# A nanobody against ribonuclease T2, swap by swap

The starting design was a 116-residue nanobody, modelled with all three of its CDR loops against a ribonuclease T2 from Hyphomicrobiales. Every structure and effect on binding described here came from computer prediction, with nothing measured.

Target sequence: MRGSGRRPRLAGRGAALAALTALGLFLGTGSASAAGPERGARPGSFDFYVLALSWSPGFCALSDKADEREQCRDGAELGFVVHGLWPQRERGYPTDCAGMPRNPSRAAVAQAAGLFPDEGLARYQWRKHGTCSGKSPSDYFADVKRARDMVTIPPQLQDTAADQSFTPIDLERAFVAVNKGLRTDMMSVVCRRGVLQEVRICLSKDLRGFVSCPEIDRSGCRFGDLKVKAPR

Starting nanobody: EVQLQASGGGLVQAGGSLRLSCAASRSLGRFLLAGWYRQAPGKQRELVASISRSGLTDYPDSVKGRFAISRDNAENTVYLQMNSLKPEDTAVYYCNTQKSWNRQFWGQGTQVTVSS

In silico complex, binder last:
């Protein structure tokens, strides 16, 4: 009359088999799909660059740390600014590469004046990304300038006084229209909560042209109207 | 639209000093970089001094130690203090500011003439 065999001690049968099967598939799938940063990589071992153009008003509108950013002060009137020039691989990317100076010299930082919204960003971009270029700090900042000069900002995104609306593809097409050799598969639009944050453009390692970048292209926003915040 | 008004040029004897001013029609905080350039007859325009938003300065060797750039955000003015002037400093001096994405604005030139 004690139904010990009738108690559903099925935990071992149903739960164990299902859990082991799901765990095995989850672990195998999760490990195979991750292509994160390689910290401490060897300098110069990369395939192409990403030039990241931050839309300063959009960054400031959503940043938890906007009060700490000089670019976000009222009256800054910044549009696109250089966020960085990032060595990339087809899958993943190197960071904090070994055997390079951790900090740029004062002269190298002076050379970067006018490239980034502030000098702290220039120093950070060198440490995290520039160390992977295989170049000195000065040569890396010269390359950032060269990369910036390869890209023309569409007139619709210059000297704006009011918020605008674009679809992601229309924003990309605006860039394509003014940049010879650029195609939409060579760039992406980064947004957050419907607000434009960044445009990323893929450049050849020698900085002589644009290149296709499927991983970067797929990472972008695809849907809906984006708000392009007016400069502060 | 930004307008820059350069002033303070003139005639000065070698060894003398001048202070150039560049008044901006908009807040200096709007620019990533401000600077002074000069052009002597028959020569290319050259950078003389630059100052970043954070106050980082840069000078070519030809003027280092003799010239000092500064700015006053309350007056929206960039200054160039020129000391120990030499005849080779004779030129038209231009101020310049730069917004993001290489958008530059130029002032009218102001003549500096240094007599020997």

Residues are numbered sequentially along each chain, without an antibody numbering scheme. In CDR1, Arg30 formed a salt bridge with the target's Glu77, while Leu32 and Leu33 lay against target loops. In CDR2, Ser52 and Ser54 hydrogen-bonded to the target's Glu119, and Leu56 rested on its Val109 and Ala110. In CDR3, Trp101 nestled among mostly hydrophobic target residues, including Leu53, Phe80, Val82 and Ile153, and Arg103 paired with the target's Asp159.

Each trial altered the best design so far, called the parent.

## The target's loops and Glu119

The first trial was S100D in CDR3, where the serine hydrogen-bonded to the backbone of the target's Phe80. The swap improved predicted binding and was carried forward. Asp100 bonded to the target's Gly79 backbone instead and leaned on Leu78, while the binder's Leu33 and Lys99 gained contacts with the target's Gly114 and Glu77, respectively. A short carboxylate is a good acceptor for a backbone NH, which may have seated the loop better.

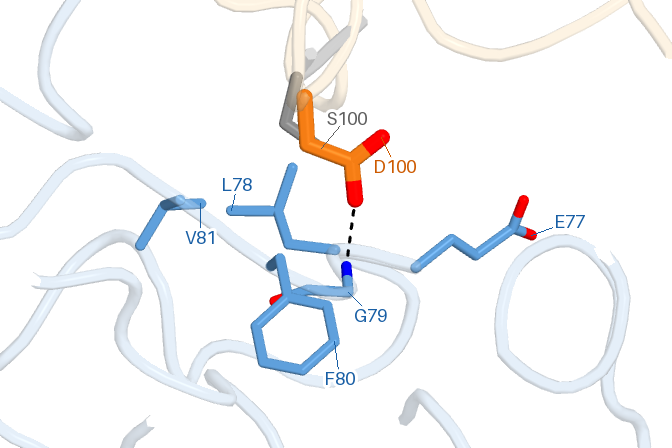
S100D near target residues Leu78, Gly79 and Phe80, with the old side chain gray, the new one orange and the target's residues blue. The close-ups each come from a single predicted structure, whose polar contacts are dashed; the description keeps to bonds found in a majority of the models.

In CDR1, L32N replaced a leucine that in this parent touched the target's Gly114 and Pro117. Predicted affinity fell far below the parent's. The model could not place the binder reliably, so there were no new contacts to read. A polar amide plausibly suited this nonpolar patch poorly.

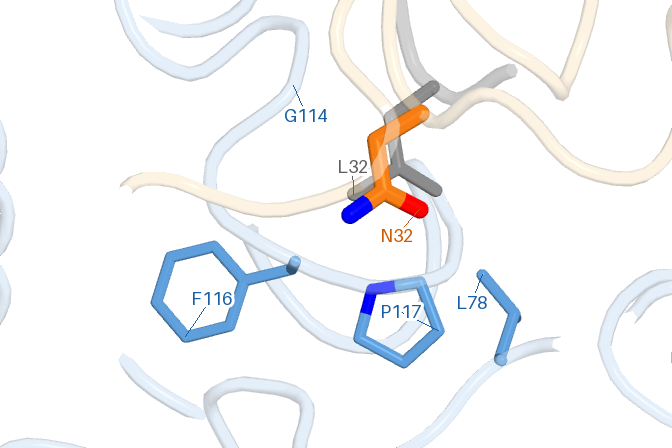
L32N beside the target's Leu78, Gly114 and Pro117.

D100Q exchanged the binder's new aspartate, which met the target's Leu78 and Gly79, for a longer, neutral side chain. This variant would be expected to bind much more weakly than the parent. No dependable complex emerged, perhaps because glutamine overshot the backbone that serine and aspartate could both reach.

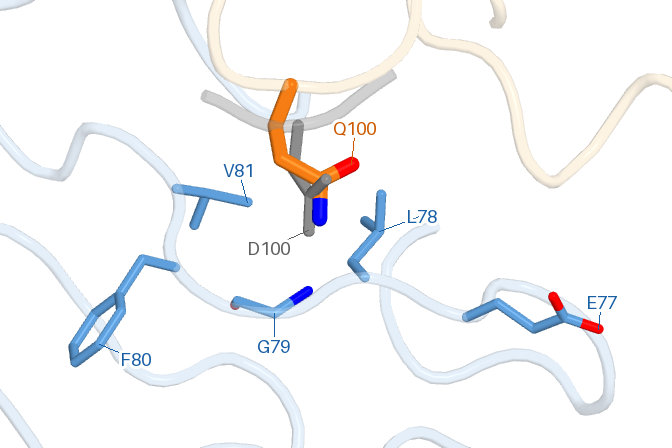
D100Q alongside the target's Leu78, Gly79 and Phe80.

S52N altered a CDR2 serine that hydrogen-bonded to the target's Glu119. After the swap, the binder was predicted to hold on far more loosely, and its position became uncertain. Asparagine can also donate hydrogen bonds, so the trouble may have been its size or geometry.

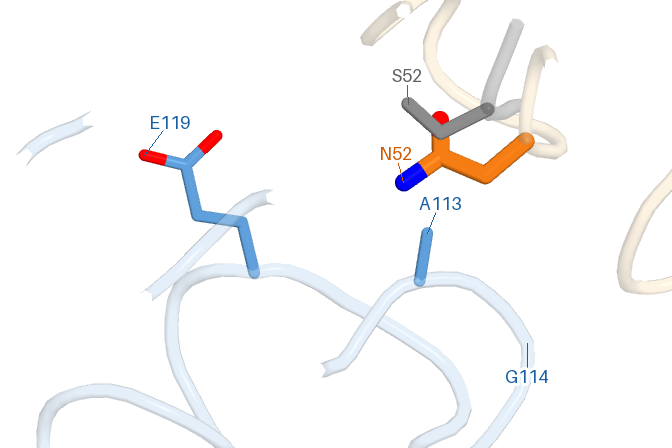
S52N near the target's Ala113, Gly114 and Glu119.

D100G removed the binder side chain that lay against the target's Leu78 and bonded to Gly79. It yielded a much weaker modelled grip than the parent's, without a trustworthy placement. Glycine has no side chain to make that bond, and it may also have loosened the loop just before Trp101.

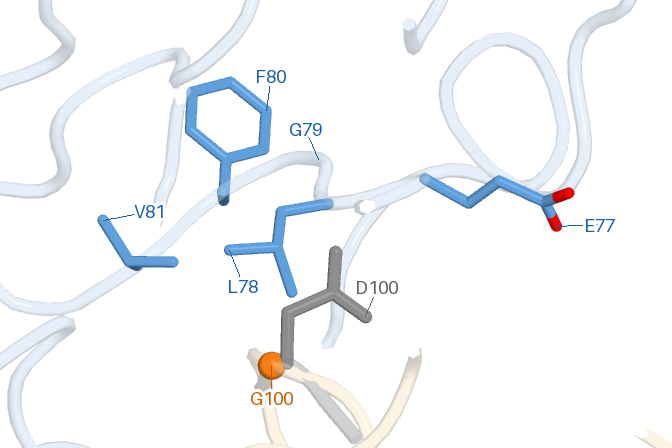
D100G by the target's Leu78, Gly79 and Phe80.

## CDR3 and the Arg148 helix

N102G changed the binder residue just after Trp101, an asparagine that lay against the target's Arg148 and hydrogen-bonded to Asp149. Predicted binding improved greatly, and this became the parent. Gly102 only grazed Arg148, and the binder's Leu33 lost touch with the target's Gly114, so the contacts do not explain the gain. Glycine allows backbone angles that other residues resist, and may have let Trp101 settle more comfortably.

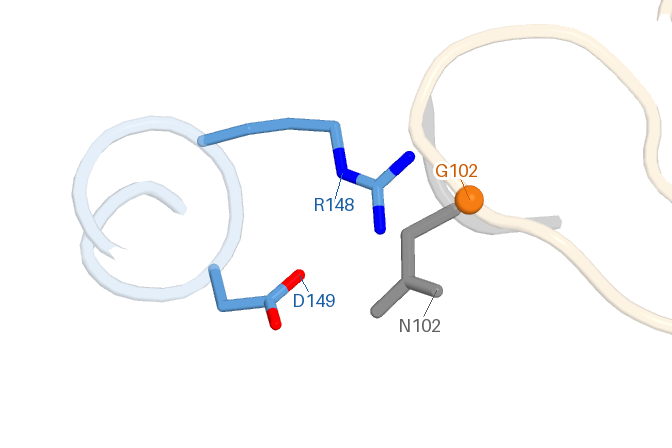
N102G next to the target's Arg148 and Asp149.

One trial combined R53F in CDR2 with D100I in CDR3. The arginine had hydrogen-bonded to the target's Glu70 backbone, and the aspartate to its Gly79 backbone. Computed affinity was far lower than the parent's, and no convincing arrangement was found. Both swaps replaced a hydrogen-bonding side chain with a hydrophobic one, but their effects could not be separated.

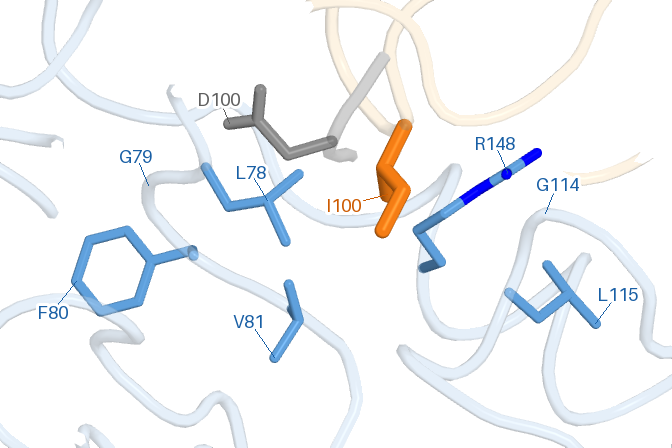
D100I among the target's Leu78, Gly79, Phe80 and Val81.

## Around Glu77 and Leu78

R30F replaced the CDR1 arginine that rested against the target's Glu77 and formed a salt bridge with it. One would expect this variant to bind about as tightly as the parent, which stayed in place. Phe30 still touched Glu77, and the binder's Lys99 gained a hydrogen bond to the target's Ala76 backbone. Either the salt bridge was worth little or these contacts made up for it.

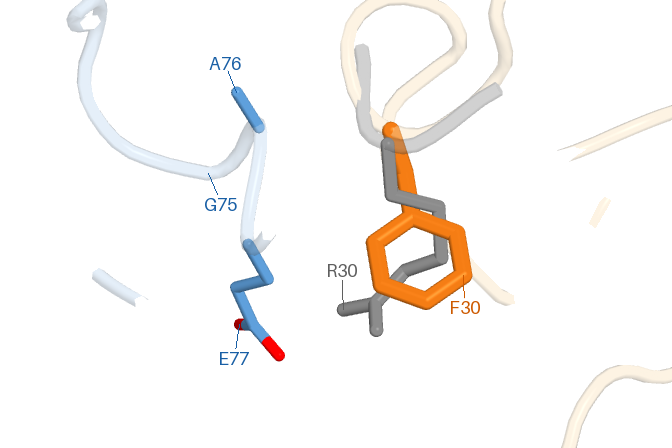
R30F beside the target's Gly75, Ala76 and Glu77.

D100Y put an aromatic ring where the binder's aspartate met the target's Leu78 and Gly79. The predicted hold became far looser than the parent's, and the complex could not be modelled with confidence. Tyrosine's hydroxyl sits at the end of a bulky ring, probably too far out to serve as the short polar side chains had.

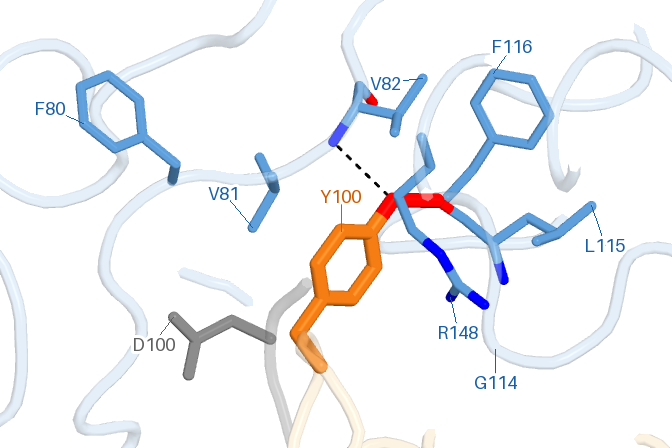
D100Y near the target's Phe80, Val81, Leu115 and Arg148.

L32F enlarged the binder's leucine, which now lay on the target's Leu78 and Gly114. The result was a binder predicted to grip less firmly than the parent. Phe32 kept those neighbours and also reached the target's Val81, Leu115, Phe116 and Pro117, but the binder's Arg53 lost its bond to the target's Glu70. The ring may have gained its extra contacts by nudging the binder out of position.

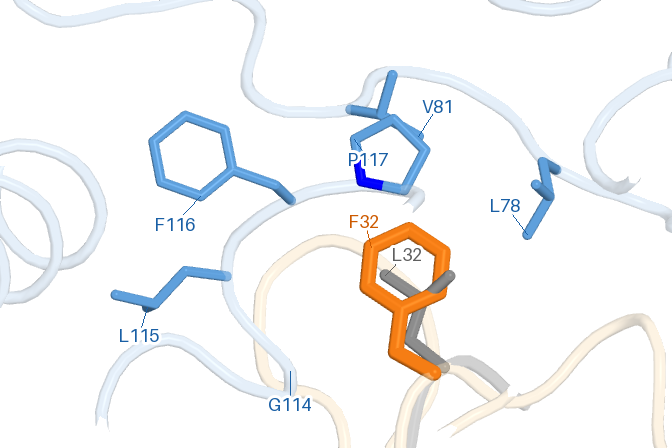
L32F against the target's Leu78, Val81, Gly114, Phe116 and Pro117.

## Either side of Trp101, and CDR1

G102K put a long, positive side chain where the binder's glycine just brushed the target's Arg148. It made predicted binding much worse. Lys102 touched Arg148 and Asp149, bonding to the latter's backbone, and the binder's Gln98 gained a bond to the target's Gly114 backbone. However, Trp101 lost its contact with the target's Leu51 and its bond to the Arg148 backbone, and the binder's Arg26 lost a salt bridge to the target's Glu77. A side chain here seemed to unsettle the neighbouring tryptophan.

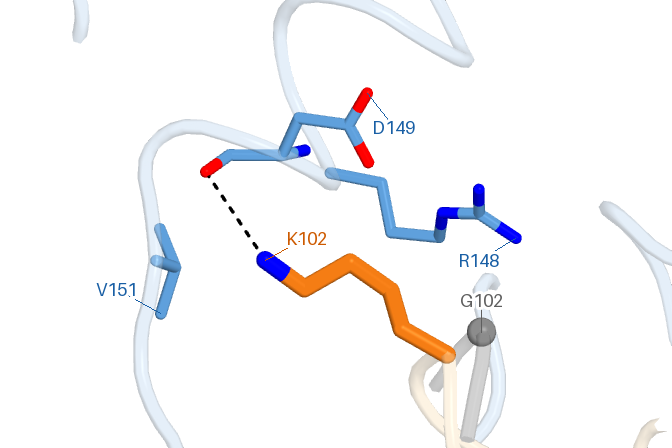
G102K by the target's Arg148, Asp149 and Val151.

L32R brought a charge to the binder position lying on the target's Leu78 and Gly114. Modelled affinity dropped far below the parent's, with no reliable docking. Arginine was probably both too long and too polar for a spot that leucine fitted.

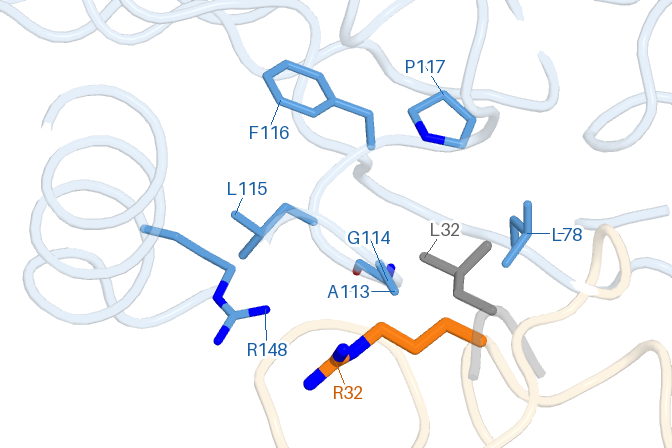
L32R amid the target's Leu78, Gly114, Phe116 and Pro117.

R30P and L32F were tried together, replacing the CDR1 residues that met the target's Glu77 and its Leu78 and Gly114, respectively. The pair would be expected to bind much more weakly than the parent. Pro30 touched the target's Ala76, Phe32 spread onto Phe116 and Pro117, and the binder's Lys99 formed a salt bridge with Glu77. In CDR2, Arg53 and Asp58 lost their contacts with the target's Glu70 and Ala110. Since L32F alone had cost less, proline probably added to the damage, perhaps by constraining the loop.

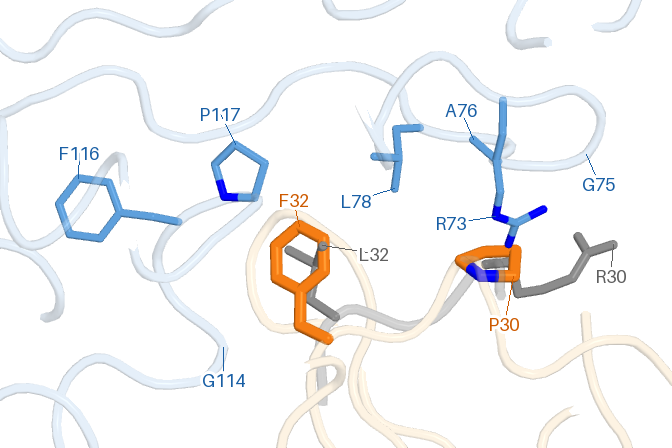
R30P and L32F near the target's Ala76, Leu78, Gly114 and Pro117.

K99V came with G102N in CDR3. The lysine had hydrogen-bonded to the target's Glu77 backbone, and the glycine had skimmed its Arg148. Afterwards, the computed hold was far looser than the parent's. Val99 made no lasting contact, while Asn102 leaned on Arg148. The binder's Arg53 and Gln98 gained polar contacts, but its Asp100 left the target's Leu78 and Gly79, and its Arg26 left Glu77. Restoring asparagine undid a large earlier gain and might alone explain the drop, so the valine's share remained unclear.

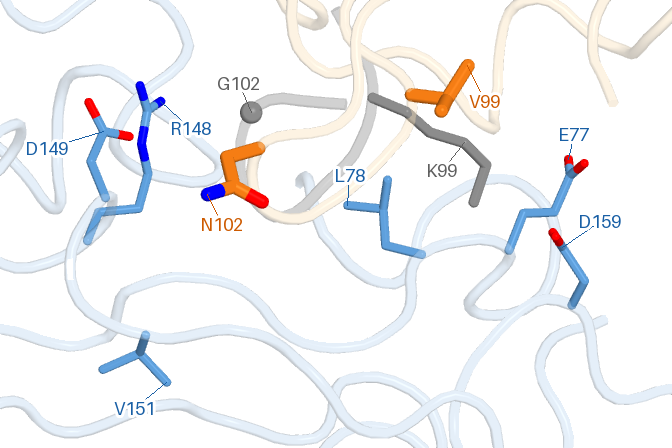
K99V and G102N with the target's Glu77, Leu78, Arg148 and Asp149.

## The rim of the interface

G29I in CDR1 was paired with S54R in CDR2. The glycine had only faint contact with the target's Gly75 and Ala76, and the serine hydrogen-bonded to its Glu119. Together the swaps gave a firmer predicted grip, and both were kept. Ile29 lay against the target's Arg73, Gly75 and Ala76, and Arg54 formed a salt bridge with Asp118, although the binder's Arg26 lost its bridge to Glu77. Added packing and a matched charge could each have helped, but neither swap was tried alone.

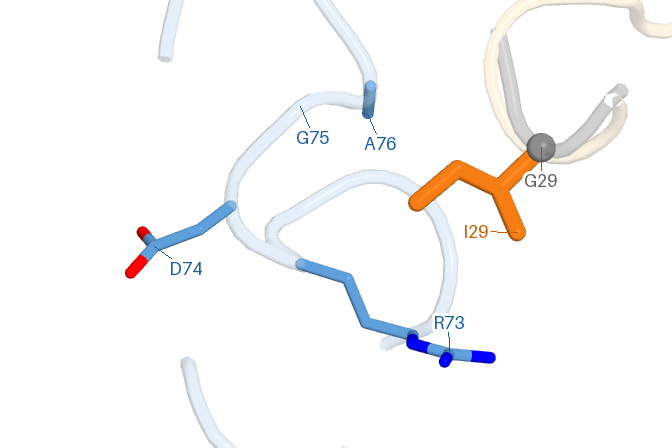
G29I against the target's Arg73, Gly75 and Ala76.

D58R reversed the charge of a CDR2 residue resting on the target's Ala110. Predicted binding was worse than the parent's. Arg58 reached both Ala110 and Gln111, but the backbone of the binder's Thr57 lost a hydrogen bond to the target's Arg106. A positive charge near that arginine may have been unwelcome.

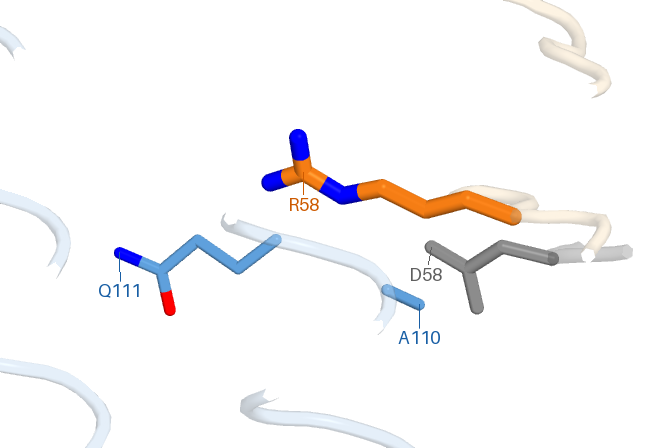
D58R next to the target's Ala110 and Gln111.

## What this target wants

The best design carried G29I, S54R, S100D and N102G. It was predicted to bind far better than the start, with a confidently modelled interface.

Final nanobody: EVQLQASGGGLVQAGGSLRLSCAASRSLIRFLLAGWYRQAPGKQRELVASISRRGLTDYPDSVKGRFAISRDNAENTVYLQMNSLKPEDTAVYYCNTQKDWGRQFWGQGTQVTVSS

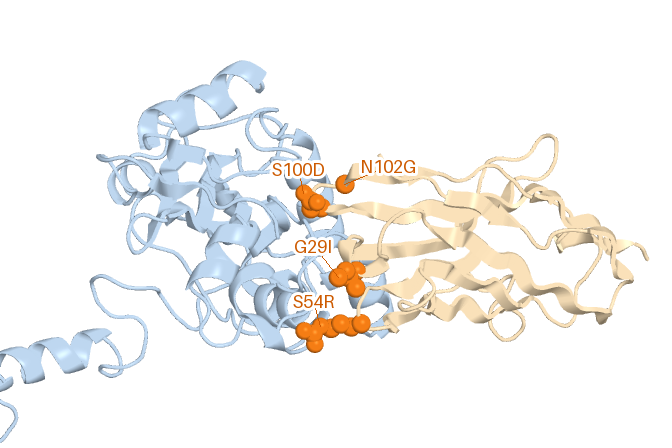
The final complex, with the target pale blue, the binder pale orange and the side chains that differ from the start as orange spheres.

The predictions favor a CDR3 built around Trp101, which sat among the target's Leu51, Leu53, Phe80, Val81, Val82, Val151 and Ile153. That tryptophan was never swapped, so its importance is inferred from its contacts, as is that of the binder's Leu56 and Arg103. Its neighbours were demanding: position 100 preferred a short polar side chain able to bond to the target's backbone, with aspartate ahead of serine, and position 102 preferred glycine.

Elsewhere on the binder, the predictions favor a medium-sized hydrophobic leucine at 32, a small serine at 52 facing the target's Glu119, and aspartate over arginine at 58. Ile29 and Arg54 helped as a pair, and position 30 accepted arginine or phenylalanine.

They argue against glycine or long side chains at 100, asparagine or lysine at 102, asparagine at 52, and polar or bulkier residues at 32. Reaching more of the target was no guarantee of better predicted binding, especially when established contacts were lost along the way.